Biochemist: The target is a pyrin domain-containing protein from Aldrovandia affinis: MPTVRDELVNTLDELVRDEPDDFTWHLSQREMFKQERHIPRGRVHGKSHRDIVDVMVEFYGKRQAVKITLFILGRMNKNQLVQDKGPILHNLLSQEEEPMA

The starting binder is a nanobody, numbered sequentially along its chain: QVQLQESGGGLVQAGGSLRLSCAASGRTFSSFNYGWFRQAPGKEREFVATIRWDGGTAYYTDSVKGRFTISRDNAKNTVYLQMNSLKPDDTAVYYCAAWQYRTIDGYPHFDKIYWGQGTQVTVSS

The predicted pose of the binder on its target:
């Protein structure tokens, strides 16, 4: 069973050509997070998708990493990916936060 | 705000077929997406299939591609999962799910997934 981290990696793996660079550019923008800390571009630029996910989860936690990923994909017009992966990611989050009885 | 009721589960022999139904109550908004998840004994609930409420693209987990088909009947607010070529590994409680992403103040917003109570599918060898 994939973890939230695994499924975030699988989600980013759907990006092609220059889309991974577009994603990391969006991830490093201050305006997206207002007064919160932002991830410096140097920590994510040119990194593997696994490294990017690790940075996002370390920086924001799993729940916010999922929200931010889906938000950025929406801004990139990857709406089908958001619709397909959103419920999968949220189902995994709920199980990691509230273990099955 | 949405209520989901699954039906159509049961016992079937390997290689057989079943059709699951998920009725959404009259308080369901037409902008919801729907899907099926399943949970086998001792395992975590896993994704099976989704369909957008606008009649768009269906999406499937790899283990069911070519065997399962998700569909909907807009007149009845009902979602179906046609399961063909069933295998013992398909044995699980199947859950209907509904969700939507809405734009609030220019930002996409996800609230939560609404779940049905589940219907048991048992595939015997």
């Amino acid at each position: 069973m994939p973890t939230v981290r695994d499924e975030l990696v699988n989600t980013l793996d759907e990006l092609v050509r220059d889309e991974p660079d577009d994603f990391t550019w969006h991830l490093s923008q201050r305006e997206m997070f207002k007064q919160e800390r932002h991830i410096p571009r140097g920590r994510v630029h040119g990194k593997s998708h696994r490294d990017i996910v690790d940075v996002m989860v370390e920086f924001y936690g799993k729940r916010q990493a999922v929200k931010i990923t889906l938000f950025i994909l929406g801004r990139m017009n990857k709406n089908q990916l958001v619709q397909d992966k959103g419920p999968i990611l949220h189902n995994l989050l709920s199980q990691e936060e509230e273990p099955m009885a | 705000q949405v209520q989901l009721q699954e039906s159509g589960g049961g016992l079937v022999q390997a290689g057989g077929s079943l059709r699951l139904s998920c009725a959404a109550s009259g308080r369901t908004f037409s902008s919801f997406n729907y899907g099926w998840f399943r949970q086998a004994p001792g395992k975590e609930r896993e994704f099976v299939a989704t369909i957008r409420w606008d009649g768009g693209t269906a999406y499937y987990t790899d283990s069911v591609k070519g065997r399962f088909t998700i569909s909907r009947d807009n007149a009845k607010n009902t979602v179906y999962l046609q399961m063909n070529s069933l295998k013992p590994d398909d044995t699980a409680v199947y859950y209907c799910a509904a969700w939507q992403y809405r734009t609030i103040d220019g930002y996409p917003h996800f609230d939560k997934i609404y779940w049905g109570q589940g219907t048991q599918v048992t595939v015997s060898s």

Where do they meet?

Structural biologist: Mainly on the target's helices, from about L70 to Q95. The binder's CDR3 lies against target F71, V82, P87 and H90, its CDR2 meets Q80 and D84, and its framework reaches P87, I88, N91, Q95 and M1. All structures and binding outcomes here are computed predictions, with nothing measured in an assay.

Biochemist: Does P108V, in CDR3, make the association less stable?

Structural biologist: Yes, it is predicted to be less stable. P108 rests against target F71, and the valine mutant has no reliable pose. A side chain branching next to the backbone may suit this loop poorly.

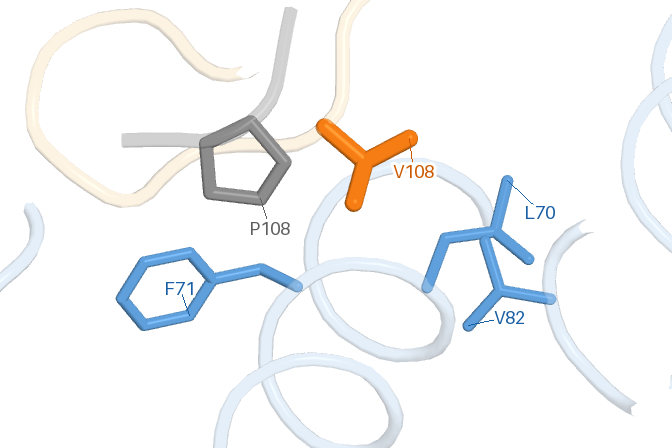
P108V near target L70, F71 and V82, with the old side chain gray, the new one orange and target residues blue. Only one of the repeated predictions is pictured each time, with dashes for its possible hydrogen bonds; only those that persist from model to model count as bonds in the text.

Biochemist: Which way does binding move with T57S, in CDR2?

Structural biologist: Predicted binding stays about level. Threonine and serine both only graze target Q80, so the lost methyl group apparently does little. The starting sequence remains the working design.

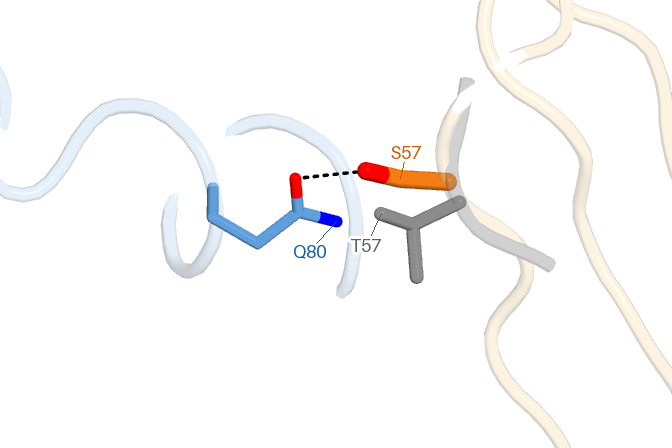
T57S beside target Q80.

Biochemist: Is Y101W, in CDR3, good or bad for binding?

Structural biologist: Good, by prediction. Tyrosine contacts target L70 and V82, whereas tryptophan covers V82, Q83 and G86. Binder F110 also gains G86, although binder N33 loses its hydrogen bond to Q83. Glycine leaves the helix surface open, which probably suits a broad ring. W101 joins the working design.

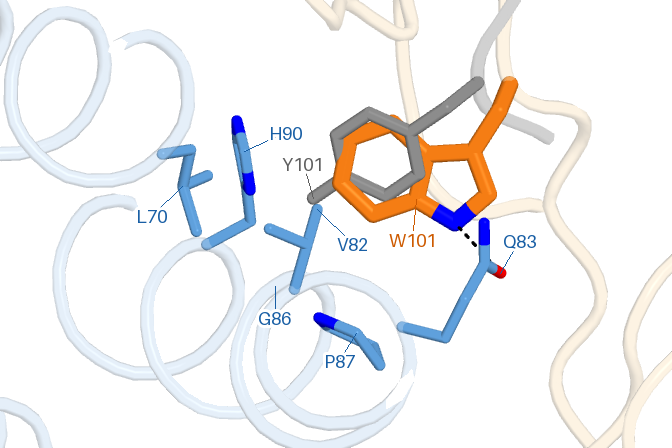
Y101W with target L70, V82, Q83, G86, P87 and H90.

Biochemist: Does T57R weaken the association?

Structural biologist: No, the modelled association becomes more stable. Where threonine hardly reaches target Q80, arginine lies against Q80 and D84 and forms a salt bridge with D84. Its length and positive charge likely explain the gain. Binder W115 also picks up target N91. R57 is carried forward.

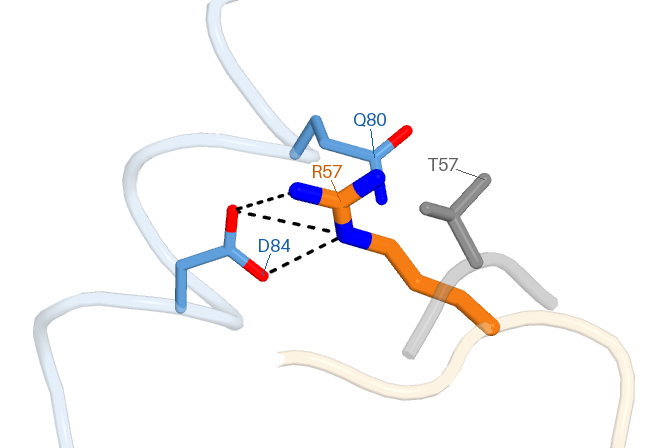
T57R with target Q80 and D84.

Biochemist: What is the direction for Y59L+F110V?

Structural biologist: Sharply downward in predicted binding. Y59 in CDR2 sits against target D84, and F110 in CDR3 spans G86, P87 and H90. With both rings replaced, no dependable pose emerges. This mutant alone cannot divide the loss between the swaps.

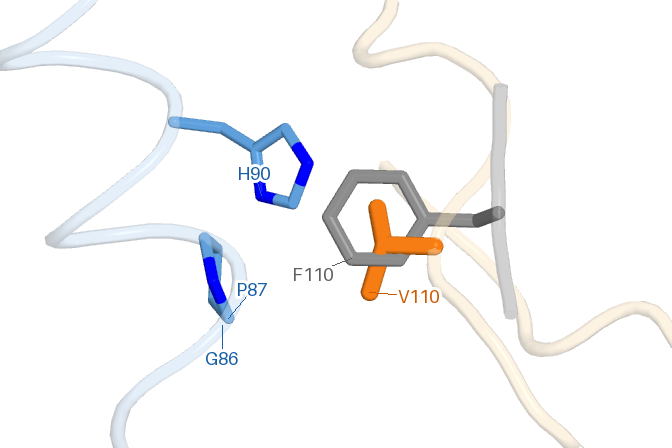
F110V, one of the paired swaps, with target G86, P87 and H90.

Biochemist: Good or bad: Y107F, in CDR3?

Structural biologist: Neither, as computed. Tyrosine contacts target F71 and R75 and hydrogen-bonds to R75. Phenylalanine gives up R75 but keeps F71 and adds K67, so the hydrogen bond seems dispensable or compensated. The working design keeps Y107.

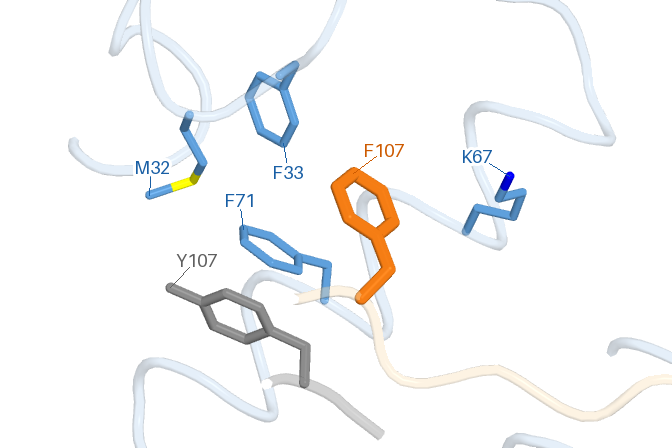
Y107F with target M32, F33, K67 and F71, the old binder laid onto the new pose.

Biochemist: Does W99K+W101S destabilize the complex?

Structural biologist: Yes, severely in the prediction. These CDR3 tryptophans cover adjoining parts of the target, W99 on P87 and W101 on V82, Q83 and G86. The mutant has no trustworthy pose. Losing so much nonpolar surface is a plausible cause, though neither swap is isolated.

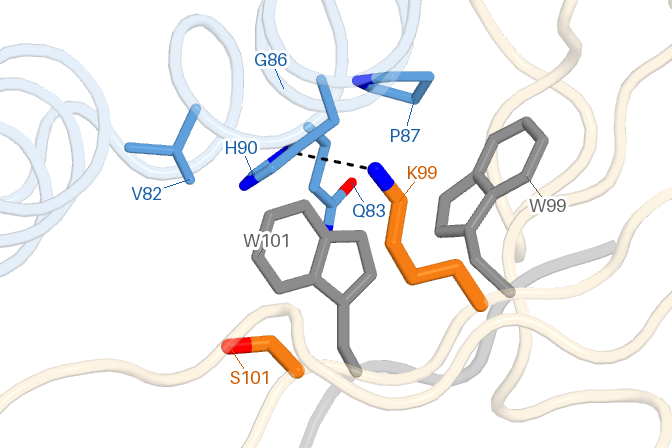
W99K+W101S with target V82, Q83, G86, P87 and H90.

Biochemist: Which way does Y107R take binding?

Structural biologist: Downward, in the model. Arginine still touches target F71 but loses tyrosine's packing and hydrogen bond with R75. Phenylalanine loses those too without a clear penalty, so I suspect the missing aromatic ring, or a positive charge placed near R75.

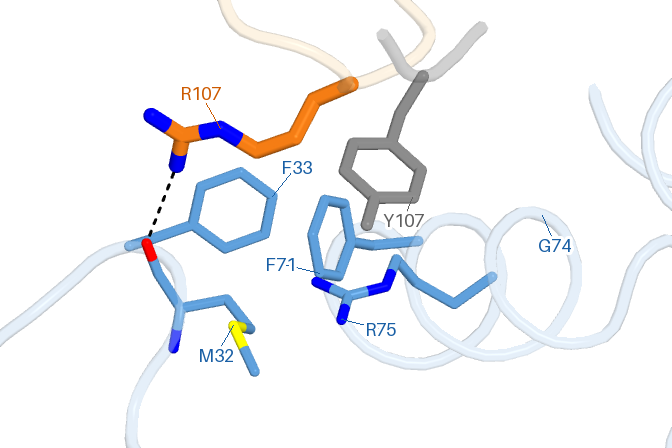
Y107R with target M32, F33, F71, G74 and R75.

Biochemist: Is F110V on its own good or bad?

Structural biologist: Bad for predicted binding. Valine keeps target H90 but loses G86 and P87, presumably being too short to span them. The drop is milder than with Y59L+F110V, which suggests that Y59L adds a cost there.

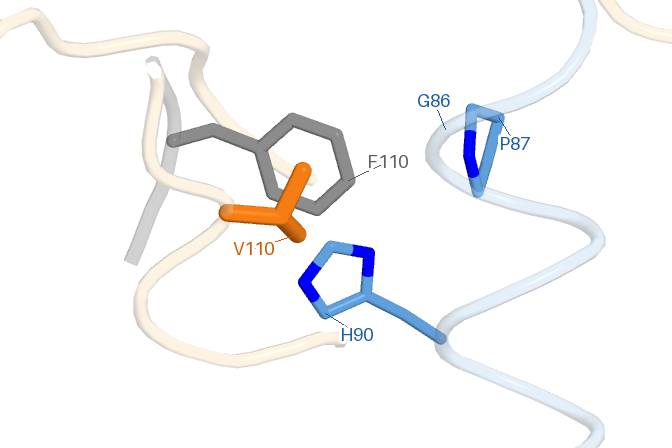
F110V with target G86, P87 and H90.

Biochemist: Is the association less stable with R57S+W101F?

Structural biologist: Yes, it is expected to be far less stable. Serine hydrogen-bonds to target Q80 but forfeits the D84 salt bridge. Phenylalanine keeps V82 and Q83 but leaves G86. Binder N33 regains its hydrogen bond to Q83, which evidently does not make up the difference.

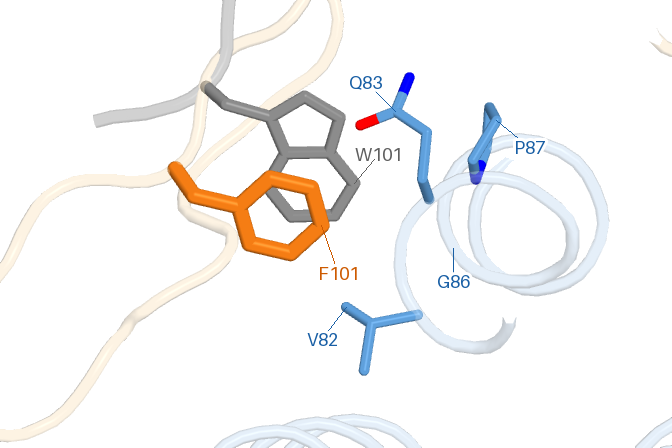
W101F, one of the paired swaps, with target V82, Q83, G86 and P87.

Biochemist: And the direction for R57S alone?

Structural biologist: Downward: computed binding deteriorates. A hydrogen bond to target Q80 again replaces arginine's packing and its salt bridge with D84, and seems a poor substitute. The double mutant falls further, so W101F probably carries its own penalty.

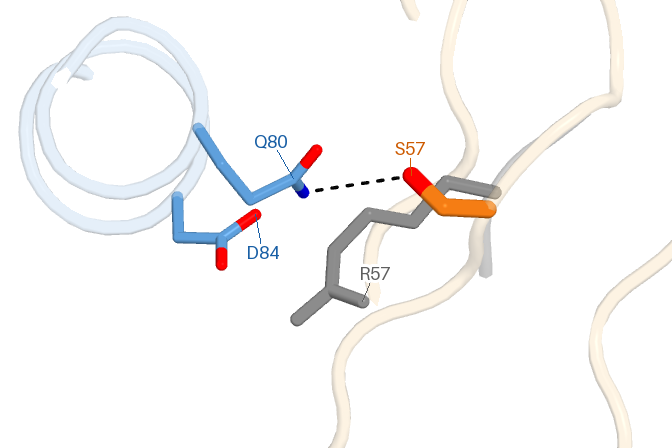
R57S with target Q80 and D84.

Biochemist: Good or bad to restore the tyrosine, with W101Y?

Structural biologist: Very bad, by prediction. Tryptophan sits firmly on target V82, Q83 and G86, while tyrosine now only brushes those and L70, P87 and H90. Together with the phenylalanine result, this suggests that a single ring is too small for the patch.

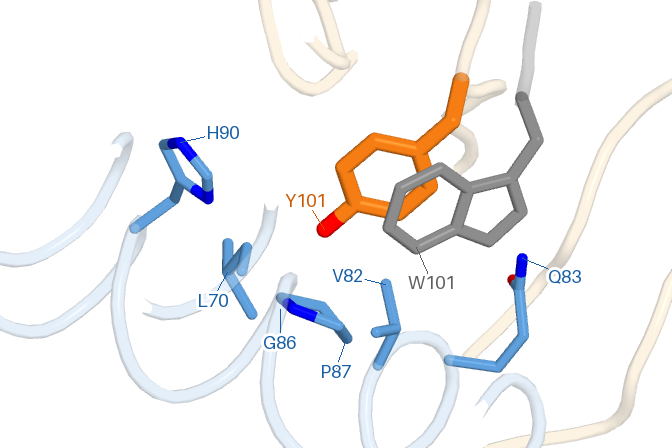
W101Y with target L70, V82, Q83, G86, P87 and H90.

Biochemist: Does R57G make the complex less stable?

Structural biologist: Yes, modelled stability falls. Arginine's contacts with target Q80 and D84 vanish, and glycine makes no lasting contact. Threonine, serine and glycine all trail arginine, consistent with a need to reach D84.

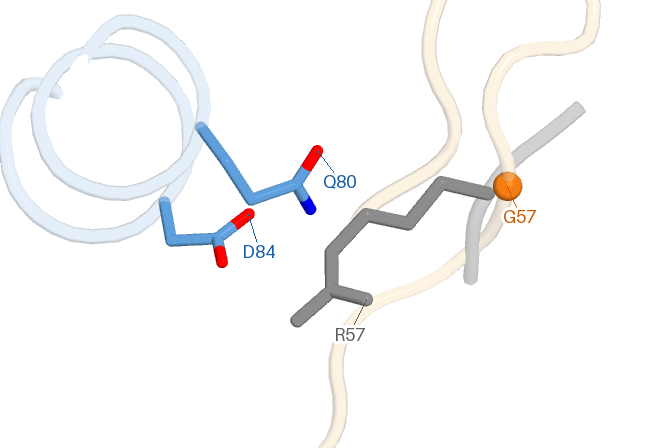
R57G with target Q80 and D84.

Biochemist: Which way does binding go with Y59H?

Structural biologist: Steeply downward, as predicted. Histidine lies against target D84 just as tyrosine does, so the contacts do not explain the drop. The smaller, more polar ring may simply fit less well.

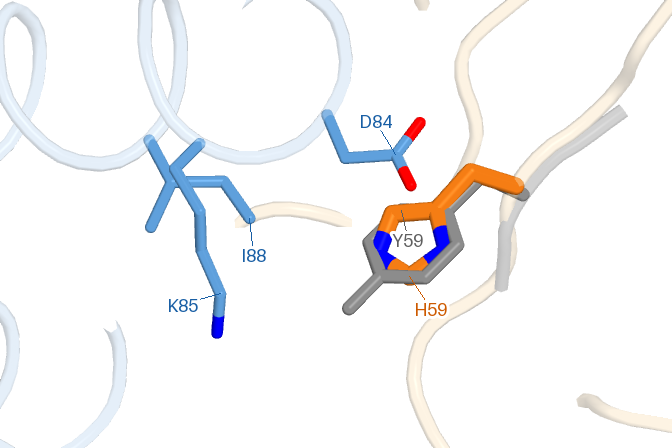
Y59H with target D84, K85 and I88.

Biochemist: Is T50V, in CDR2, good or bad?

Structural biologist: Very bad for expected binding. T50 only skims target P87, yet the valine mutant yields no convincing pose. So light a contact cannot account for that. Valine is similar in size, so perhaps the hydroxyl supports the binder's own structure.

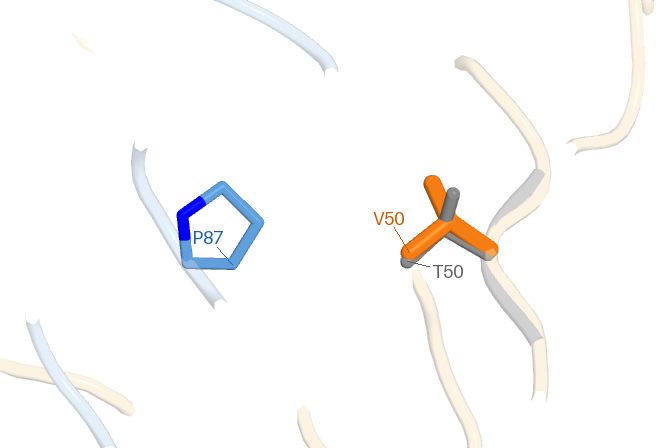
T50V near target P87, the mutant laid onto the earlier design's pose.

Biochemist: Does P108L+I113M, both in CDR3, weaken the association?

Structural biologist: No, the predicted association becomes more stable. In the working design, P108 contacts target G74 and V82, and leucine trades them for N79 and Q83. Methionine keeps isoleucine's contact with P87 and adds H90. Longer nonpolar side chains may reach the helices better, but neither swap can be credited separately. Both are kept.

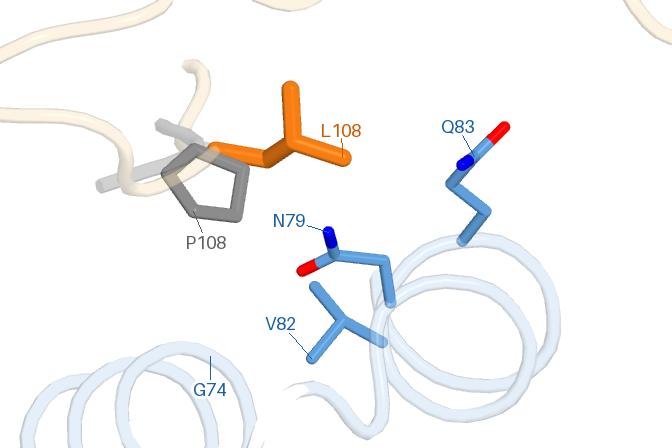
P108L, one of the paired swaps, with target G74, N79, V82 and Q83.

Biochemist: Which design comes out best overall?

Structural biologist: That one, carrying T57R+Y101W+P108L+I113M. It has a confidently modelled interface and is predicted to bind far better than the start. Its sequence is: QVQLQESGGGLVQAGGSLRLSCAASGRTFSSFNYGWFRQAPGKEREFVATIRWDGGRAYYTDSVKGRFTISRDNAKNTVYLQMNSLKPDDTAVYYCAAWQWRTIDGYLHFDKMYWGQGTQVTVSS

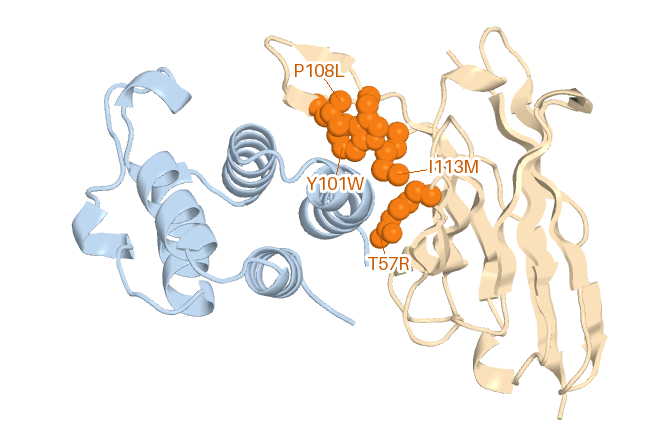
The whole final complex, with the target pale blue, the binder pale orange and side chains that differ from the start as orange spheres.

Biochemist: So what does this target want from a binder?

Structural biologist: The predictions favor large nonpolar side chains over the target stretch from V82 to H90: tryptophan at binder 101, phenylalanine at 110, and W99 and M113 on P87. M113 is supported only together with L108, and W99 is only replaced together with W101. Beside that patch, they favor arginine at 57 for target D84, tyrosine at 59, and either tyrosine or phenylalanine at 107 against F71. The framework contributes too, with binder F37 on P87 and N91, F47 on I88 and R45 hydrogen-bonding to N91 and Q95, though no mutant probes these.

The predictions argue against smaller side chains at binder 57, 59, 101 and 110, arginine at 107, and valine at 108. They also favor leaving T50 in place, however little of the target it touches.